Mutating an Antibody Fv Against a Blastomonas DUF4177 Protein

Our starting design is an antibody Fv that sits mainly on the loops of its target, a DUF4177 domain-containing protein from Blastomonas.

Target sequence: MRIPDSRPYPVNATRGDYAVQWEYKLVTETLNADQLNEFGADGWELVMVVSPAHYVFHYFFKRGLRD

Starting design: VH: EVKLVESGGGLGQPGGSLRLSCATSGFTFEDHTMNWARQPPGKALEWLGFIRPKLIGETTEYSASVKGRFTISRDNSQGILYLQMNTLRAEDSATYYCARVGRDAIAYWGQGTSVTVSS VL: DVLMTQTPLSLPVSLGDQASISCRFSQSLLSEFGESYVEWYLQKSGQSPKLLIYKASNRFSGVPDRFSGSGSGTDFTLKISRVEAEDLGVYYCFQILLDPLTFGGGTKLEIK

Co-folded model of the target and the binder:
Amino acid sequence: MRIPDSRPYPVNATRGDYAVQWEYKLVTETLNADQLNEFGADGWELVMVVSPAHYVFHYFFKRGLRD
Amino acid sequence: EVKLVESGGGLGQPGGSLRLSCATSGFTFEDHTMNWARQPPGKALEWLGFIRPKLIGETTEYSASVKGRFTISRDNSQGILYLQMNTLRAEDSATYYCARVGRDAIAYWGQGTSVTVSS
Amino acid sequence: DVLMTQTPLSLPVSLGDQASISCRFSQSLLSEFGESYVEWYLQKSGQSPKLLIYKASNRFSGVPDRFSGSGSGTDFTLKISRVEAEDLGVYYCFQILLDPLTFGGGTKLEIK
Repeated sequence: MRIPDSRPYPVNATRGDYAVQWEYKLVTETLNADQLNEFGADGWELVMVVSPAHYVFHYFFKRGLRD
Repeated sequence: EVKLVESGGGLGQPGGSLRLSCATSGFTFEDHTMNWARQPPGKALEWLGFIRPKLIGETTEYSASVKGRFTISRDNSQGILYLQMNTLRAEDSATYYCARVGRDAIAYWGQGTSVTVSS
Repeated sequence: DVLMTQTPLSLPVSLGDQASISCRFSQSLLSEFGESYVEWYLQKSGQSPKLLIYKASNRFSGVPDRFSGSGSGTDFTLKISRVEAEDLGVYYCFQILLDPLTFGGGTKLEIK
């Protein structure tokens, strides 16, 4: 059997419980502190903020898939 | 509703100073980038500068025409934006607007306050 | 220094006409995310500017769909499919990618 493309196989079983895969989210609108805290409460870690134009901000978040 | 009201305009002298205020309501003032723009009578709009939100450090940027003469500041507790205008010139005669960035653009404008610098 | 050119300076129309206003730049306004940060404003006589379009083509809330923005990079267009009396006034493009932020010179949309 080739390495499966499907879920029942996988990599999670062979990695054990200590490994974490990450999901990433890009938010392309300006956020205030309350909105940042809402992302945090949903498990997102702010990784980077960039400003592609004056007074415009984009936010990169990551979150663990296992949690 | 978002409301912006400029005040402090009037007659200024060349080389003198004026301070404009913009009273705000209907939004969390400290969360937003705020701009000043002006328009001389019968002329095009001119962007003057902005001040970033509290979370982003309240840093400022200015147009070349006013850099070093004008200073933008904000009082986040009172929700007031300021423009300190020093070393006034006749060319500074205009209607001055304060304006708030919405999501990605200047969506909210005050009605303006008139400044006349006499020679 | 970025050269910014808004044309025409005056655009006489009849009500119901299509109108087209151009804003051109000597340098590209594409961000590293492929977005063009050009805005369009209308200023009616005696009023403050009102936002119409942001990010080149996005209509602001409440703006009628007869307004459309297009373009990318250096050339941008605002179109009004059928001009109404409430559309008369001065239109400005505005760019926020390059330093300093700049308005175009304006286009007066007026009756023939």

Antibody residues carry HC or LC for heavy or light chain and are numbered sequentially along each chain; residues without a prefix belong to the target. Every structure and binding effect here is computed rather than measured.

The target loop from Pro52 to Phe57 lies between the two chains. Its Tyr55 is surrounded by HC Thr33, HC Phe50, HC Val101, HC Ile106, LC Ile96 and LC Leu101. On one flank, LC Phe33 rests against Val50, Pro52, His58 and Phe60. Elsewhere, HC Asp31 hydrogen-bonds to Asn32 and HC Arg103 pairs with Glu29. Each mutant is made from, and compared with, the best design so far, which we call the template.

1. HC Ile56, in CDR-H2, leans on Phe57. Is HC I56M favourable or unfavourable for binding? Favourable, by prediction, and the mutant becomes the template. Methionine keeps Phe57 and also reaches Tyr59, probably because a longer, flexible side chain fits more easily against aromatic rings.

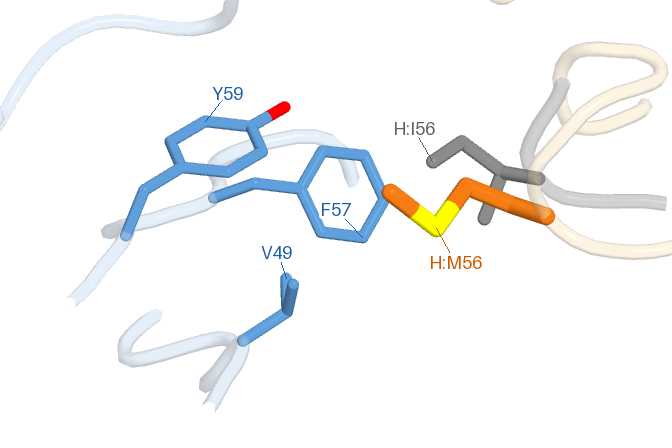
HC I56M beside Val49, Phe57 and Tyr59, with the old side chain in gray, the new in orange and target residues in blue. Here and below, any dashes link polar atoms that lie close in one sampled model; the text follows the consensus of the predictions, so the two can differ.

2. LC Glu35, in CDR-L1, hydrogen-bonds to His58. Can LC E35H out-bind the template? No, it is predicted to tie, so the glutamate stays. Histidine only grazes His58, which suggests that the hydrogen bond itself is dispensable.

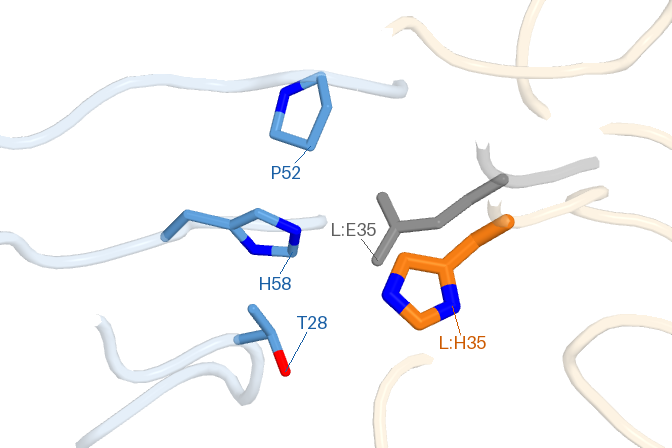
LC E35H with target residues Thr28, Pro52 and His58.

3. HC Asp31, in CDR-H1, lies against Asn32, while HC Leu55, in CDR-H2, brushes the helix residues Ala33 and Leu36. Suppose we introduce HC D31E and HC L55Y together: is binding predicted to drop? Yes, it is, and neither is kept. The glutamate only skims Asn32 and Ala33, and the tyrosine leaves the helix for a faint touch on Phe57. A looser fit around Asn32 may outweigh a new backbone hydrogen bond between HC Arg103 and Thr30, but we cannot blame either mutation alone.

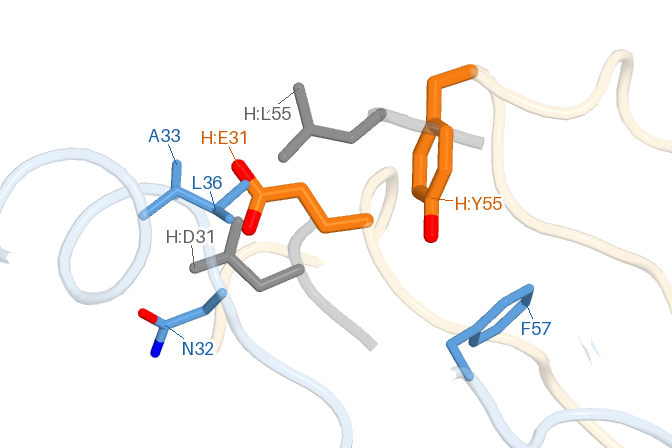
HC D31E and HC L55Y with Asn32, Ala33, Leu36 and Phe57.

4. Return to LC Glu35 and its hydrogen bond to His58. What should we expect of LC E35M? Probably diminished binding, so the template stands. Methionine finds no lasting contact. Glutamate and histidine both stay within reach of His58, so this site may prefer a polar side chain.

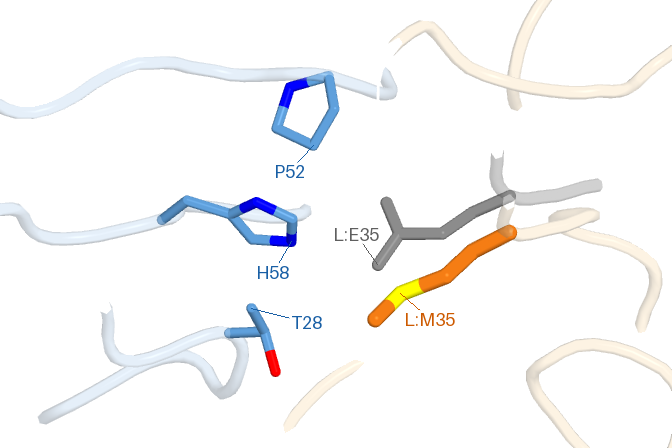
LC E35M with Thr28, Pro52 and His58.

5. LC Pro100, in CDR-L3, has no regular partner on the target. Does the LC P100D mutant hold on more tightly? Seemingly not; its modelled grip stays similar, and we keep proline. Aspartate finds no partner either. A backbone hydrogen bond appears between LC Leu98 and His54, perhaps because the loop relaxes, but brings no evident benefit.

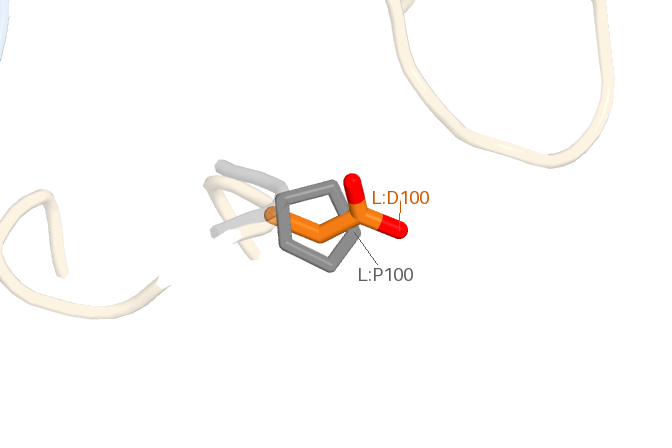
LC P100D, with no target residue near enough to draw.

6. In the same loop, LC Leu97 rests on Ala53. Does LC L97Y help or harm binding? Neither; the prediction looks neutral, and leucine remains. Tyrosine lightly touches Pro52, Ala53 and His54. His54 gains hydrogen bonds with HC Glu61 and the LC Leu98 backbone, plus contact with LC Asp99, while LC Glu35 loses its bond to His58. Gains and losses may cancel.

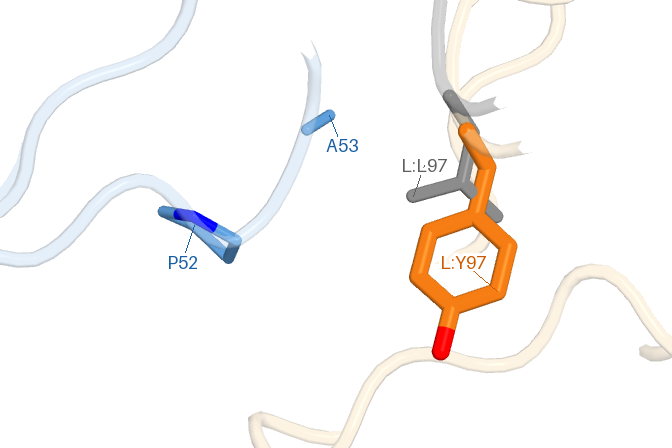
LC L97Y beside Pro52 and Ala53.

7. HC Arg52, in CDR-H2, makes only glancing contact with His54 and Phe57. Can HC R52Y out-bind the template? Yes, the prediction says it can, and it joins HC I56M in the template. Tyrosine settles against Tyr55 and Phe57 and hydrogen-bonds to the Tyr55 backbone. A ring with a polar tip plausibly suits this aromatic patch better than a flexible, charged chain.

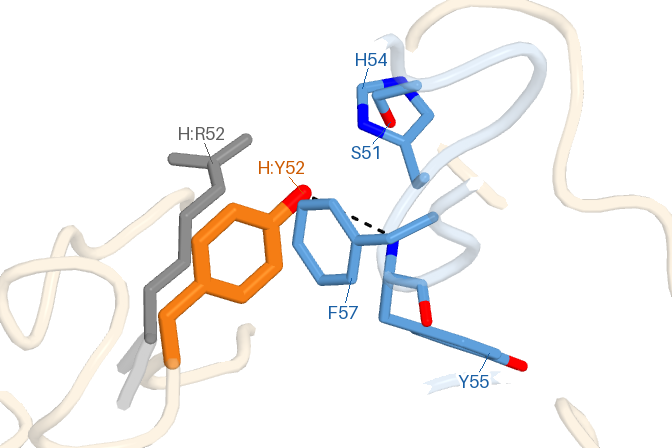
HC R52Y with Ser51, His54, Tyr55 and Phe57.

8. LC Leu101, in CDR-L3, contacts His54 and Tyr55. If we make LC L101I, is binding predicted to drop? No, it is predicted to stay level, and the template is unchanged. Isoleucine keeps His54 but releases Tyr55. LC Ser31 and LC Tyr37 leave Pro52, and LC Glu39 loses a hydrogen bond to Tyr55. New packing between LC Ile96 and His54 may compensate in part.

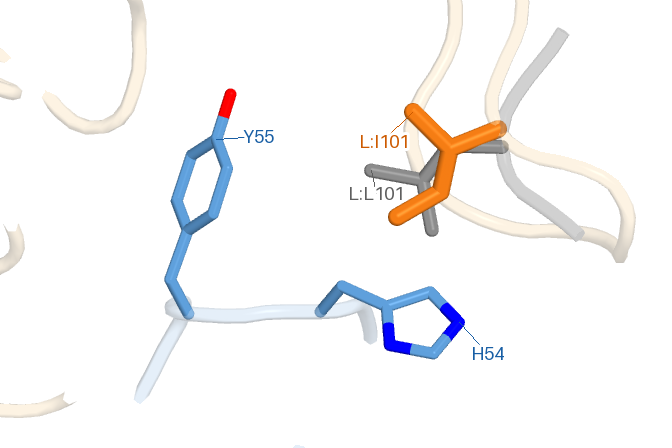
LC L101I beside His54 and Tyr55.

9. In the present template, HC Leu55 lies against Asn32. What is the expected outcome of HC L55V? Probably weaker binding, so leucine stays. Valine makes no stable contact, and HC Asp31 loses its hydrogen bond to Asn32, although LC Lys55 gains one to the Thr28 backbone. Valine branches next to the backbone, which may disturb how this loop meets the target.

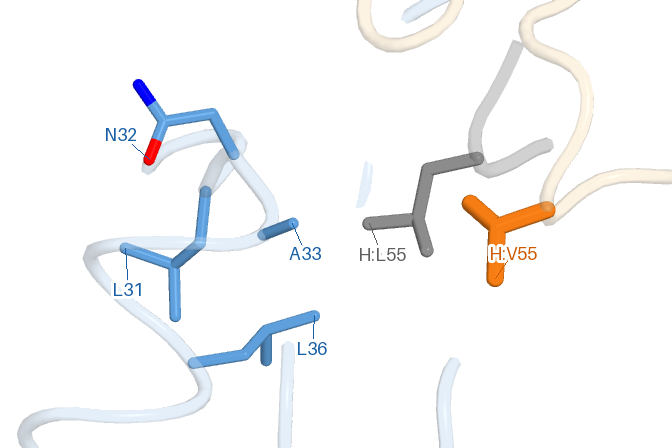
HC L55V with Leu31, Asn32, Ala33 and Leu36.

10. Now take HC Leu55, on Asn32, together with LC Leu101, on His54 and Tyr55. Does a mutant with both HC L55V and LC L101I hold on more tightly? Seemingly not; its computed grip loosens, and the pair is set aside. Valine again loses the target, and the light chain contacts shift as in mutant 8. The single mutants point to valine as the likely cause.

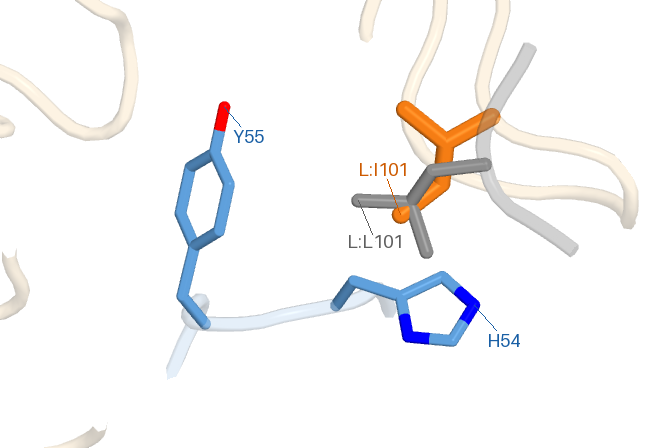
LC L101I, one mutation of the pair, with His54 and Tyr55.

11. Neither HC Pro53, in CDR-H2, nor HC Gly102, in CDR-H3, consistently touches the target. Are HC P53L and HC G102A together favourable or unfavourable? Favourable, as computed, and both enter the template. The new leucine meets Thr30 and HC Leu55 settles onto Ala33, while the alanine stays out of contact. LC Ser31 and LC Tyr37 leave Pro52, and the bond from LC Glu39 to Tyr55 goes. Added packing could explain the gain, but so could a stiffer CDR-H3, so the credit belongs to the pair.

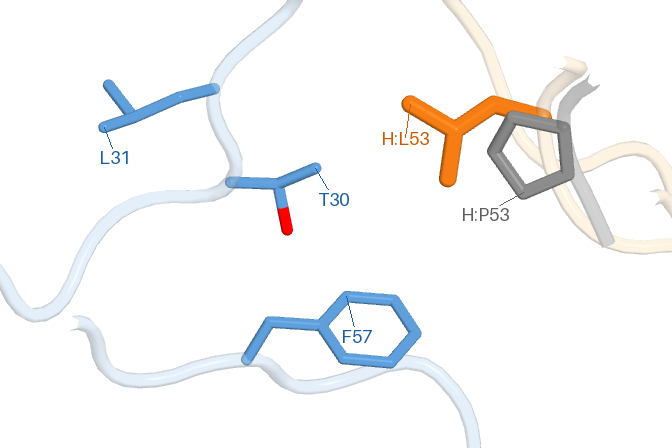
HC P53L with Thr30, Leu31 and Phe57.

12. LC Tyr37, in CDR-L1, covers Ala53 and Val56. Can LC Y37F beat the template? No, the two tie in predicted binding, and tyrosine stays. Phenylalanine keeps both contacts and adds Pro52, while HC Asp104 hydrogen-bonds to Thr30 and LC Glu35 presses against His58. The hydroxyl appears unnecessary, and the extra contacts bring no clear gain.

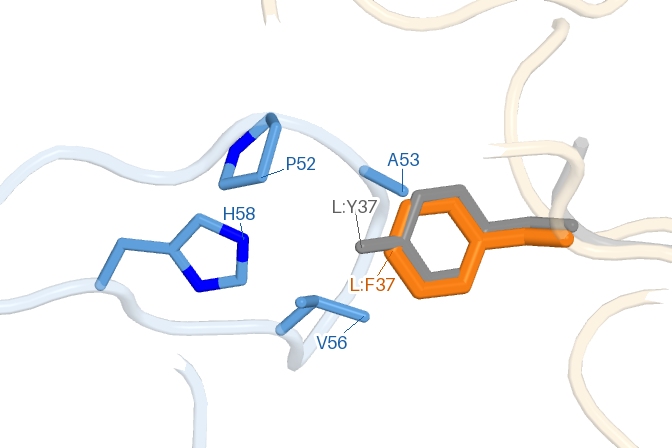
LC Y37F with Pro52, Ala53, Val56 and His58.

13. Suppose LC Y37T takes that ring away from Ala53 and Val56 altogether. Is binding predicted to fall? No, it is predicted to hold level, and the template stands. Threonine merely brushes Ala53. With phenylalanine and threonine both tolerated, packing here seems to contribute little.

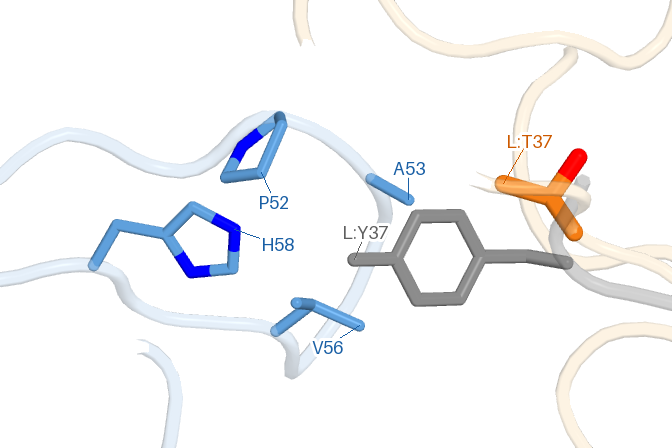
LC Y37T with Pro52, Ala53, Val56 and His58.

14. HC Arg103, in CDR-H3, forms a salt bridge with Glu29. What do we expect from HC R103N? Probably unchanged binding, and arginine is retained. Asparagine has no persistent contact. The bridge may earn little more than it costs to draw two charges away from water.

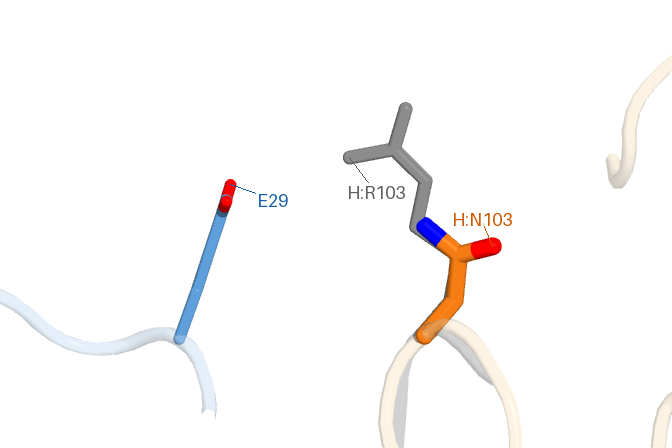
HC R103N beside Glu29.

15. HC Phe50, in CDR-H2, sits against His54 and Tyr55. Does the HC F50S mutant hold the target more tightly? Apparently not; its predicted grip is much the same, so phenylalanine stays. Serine still meets Tyr55, and HC Glu61 now contacts and hydrogen-bonds to His54, possibly standing in for the ring. HC Asp31 also comes near the like charge of Asp34.

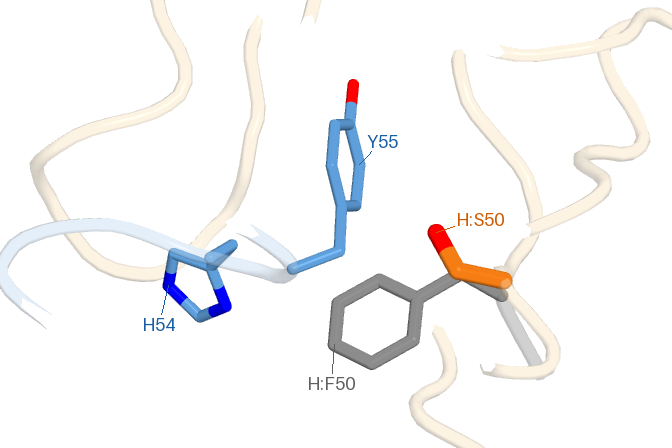
HC F50S with His54 and Tyr55.

16. HC Leu55 now spans Asn32, Ala33 and Leu36. Is HC L55A favourable or unfavourable? Neither; it is computed to be neutral and is not adopted. Alanine gives up Leu36 but keeps Asn32 and Ala33, and HC Met56 regains Tyr59. Staying seated by Asn32, which neither valine nor tyrosine manages in earlier templates, may matter more than size.

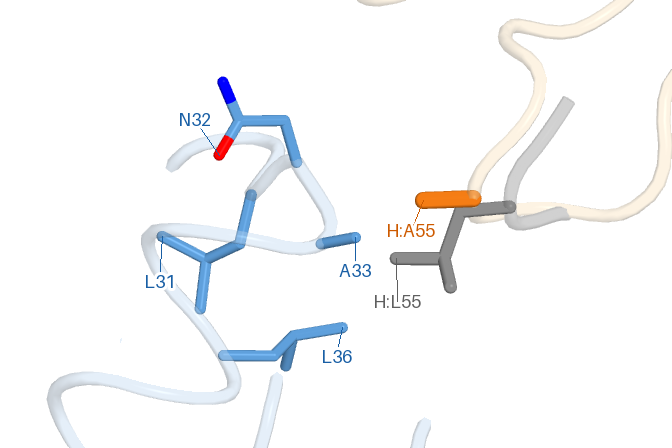
HC L55A with Leu31, Asn32, Ala33 and Leu36.

The best design is therefore mutant 11, carrying HC R52Y, HC P53L, HC I56M and HC G102A. It is predicted to bind far better than the starting design, with moderate confidence in the modelled interface.

Final design: VH: EVKLVESGGGLGQPGGSLRLSCATSGFTFEDHTMNWARQPPGKALEWLGFIYLKLMGETTEYSASVKGRFTISRDNSQGILYLQMNTLRAEDSATYYCARVARDAIAYWGQGTSVTVSS VL: DVLMTQTPLSLPVSLGDQASISCRFSQSLLSEFGESYVEWYLQKSGQSPKLLIYKASNRFSGVPDRFSGSGSGTDFTLKISRVEAEDLGVYYCFQILLDPLTFGGGTKLEIK

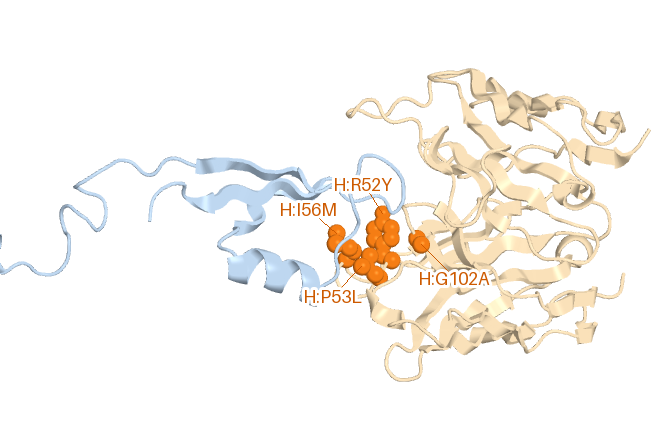
The whole final complex, with the target in pale blue, the antibody in pale orange and side chains that differ from the start as orange spheres.

So what does this target want? The predictions favour aromatic and hydrophobic side chains in CDR-H2: HC Tyr52 against Tyr55 and Phe57, a flexible HC Met56 on Phe57, and HC Leu53 on Thr30, the last tested only alongside HC Ala102. These build on contacts present from the start, including HC Asp31 at Asn32 and several never mutated here: HC Thr33 and HC Val101 around Tyr55, LC Ile96 bonded backbone to backbone with His54, and LC Phe33 in its largely hydrophobic patch.

The predictions also favour leucine or alanine at HC position 55 and a polar residue at LC position 35. They argue against valine at the first, methionine at the second, and HC D31E combined with HC L55Y. The Glu29 salt bridge and the rings of LC Tyr37 and HC Phe50 each look replaceable, and none of the light chain mutations tried improves predicted binding.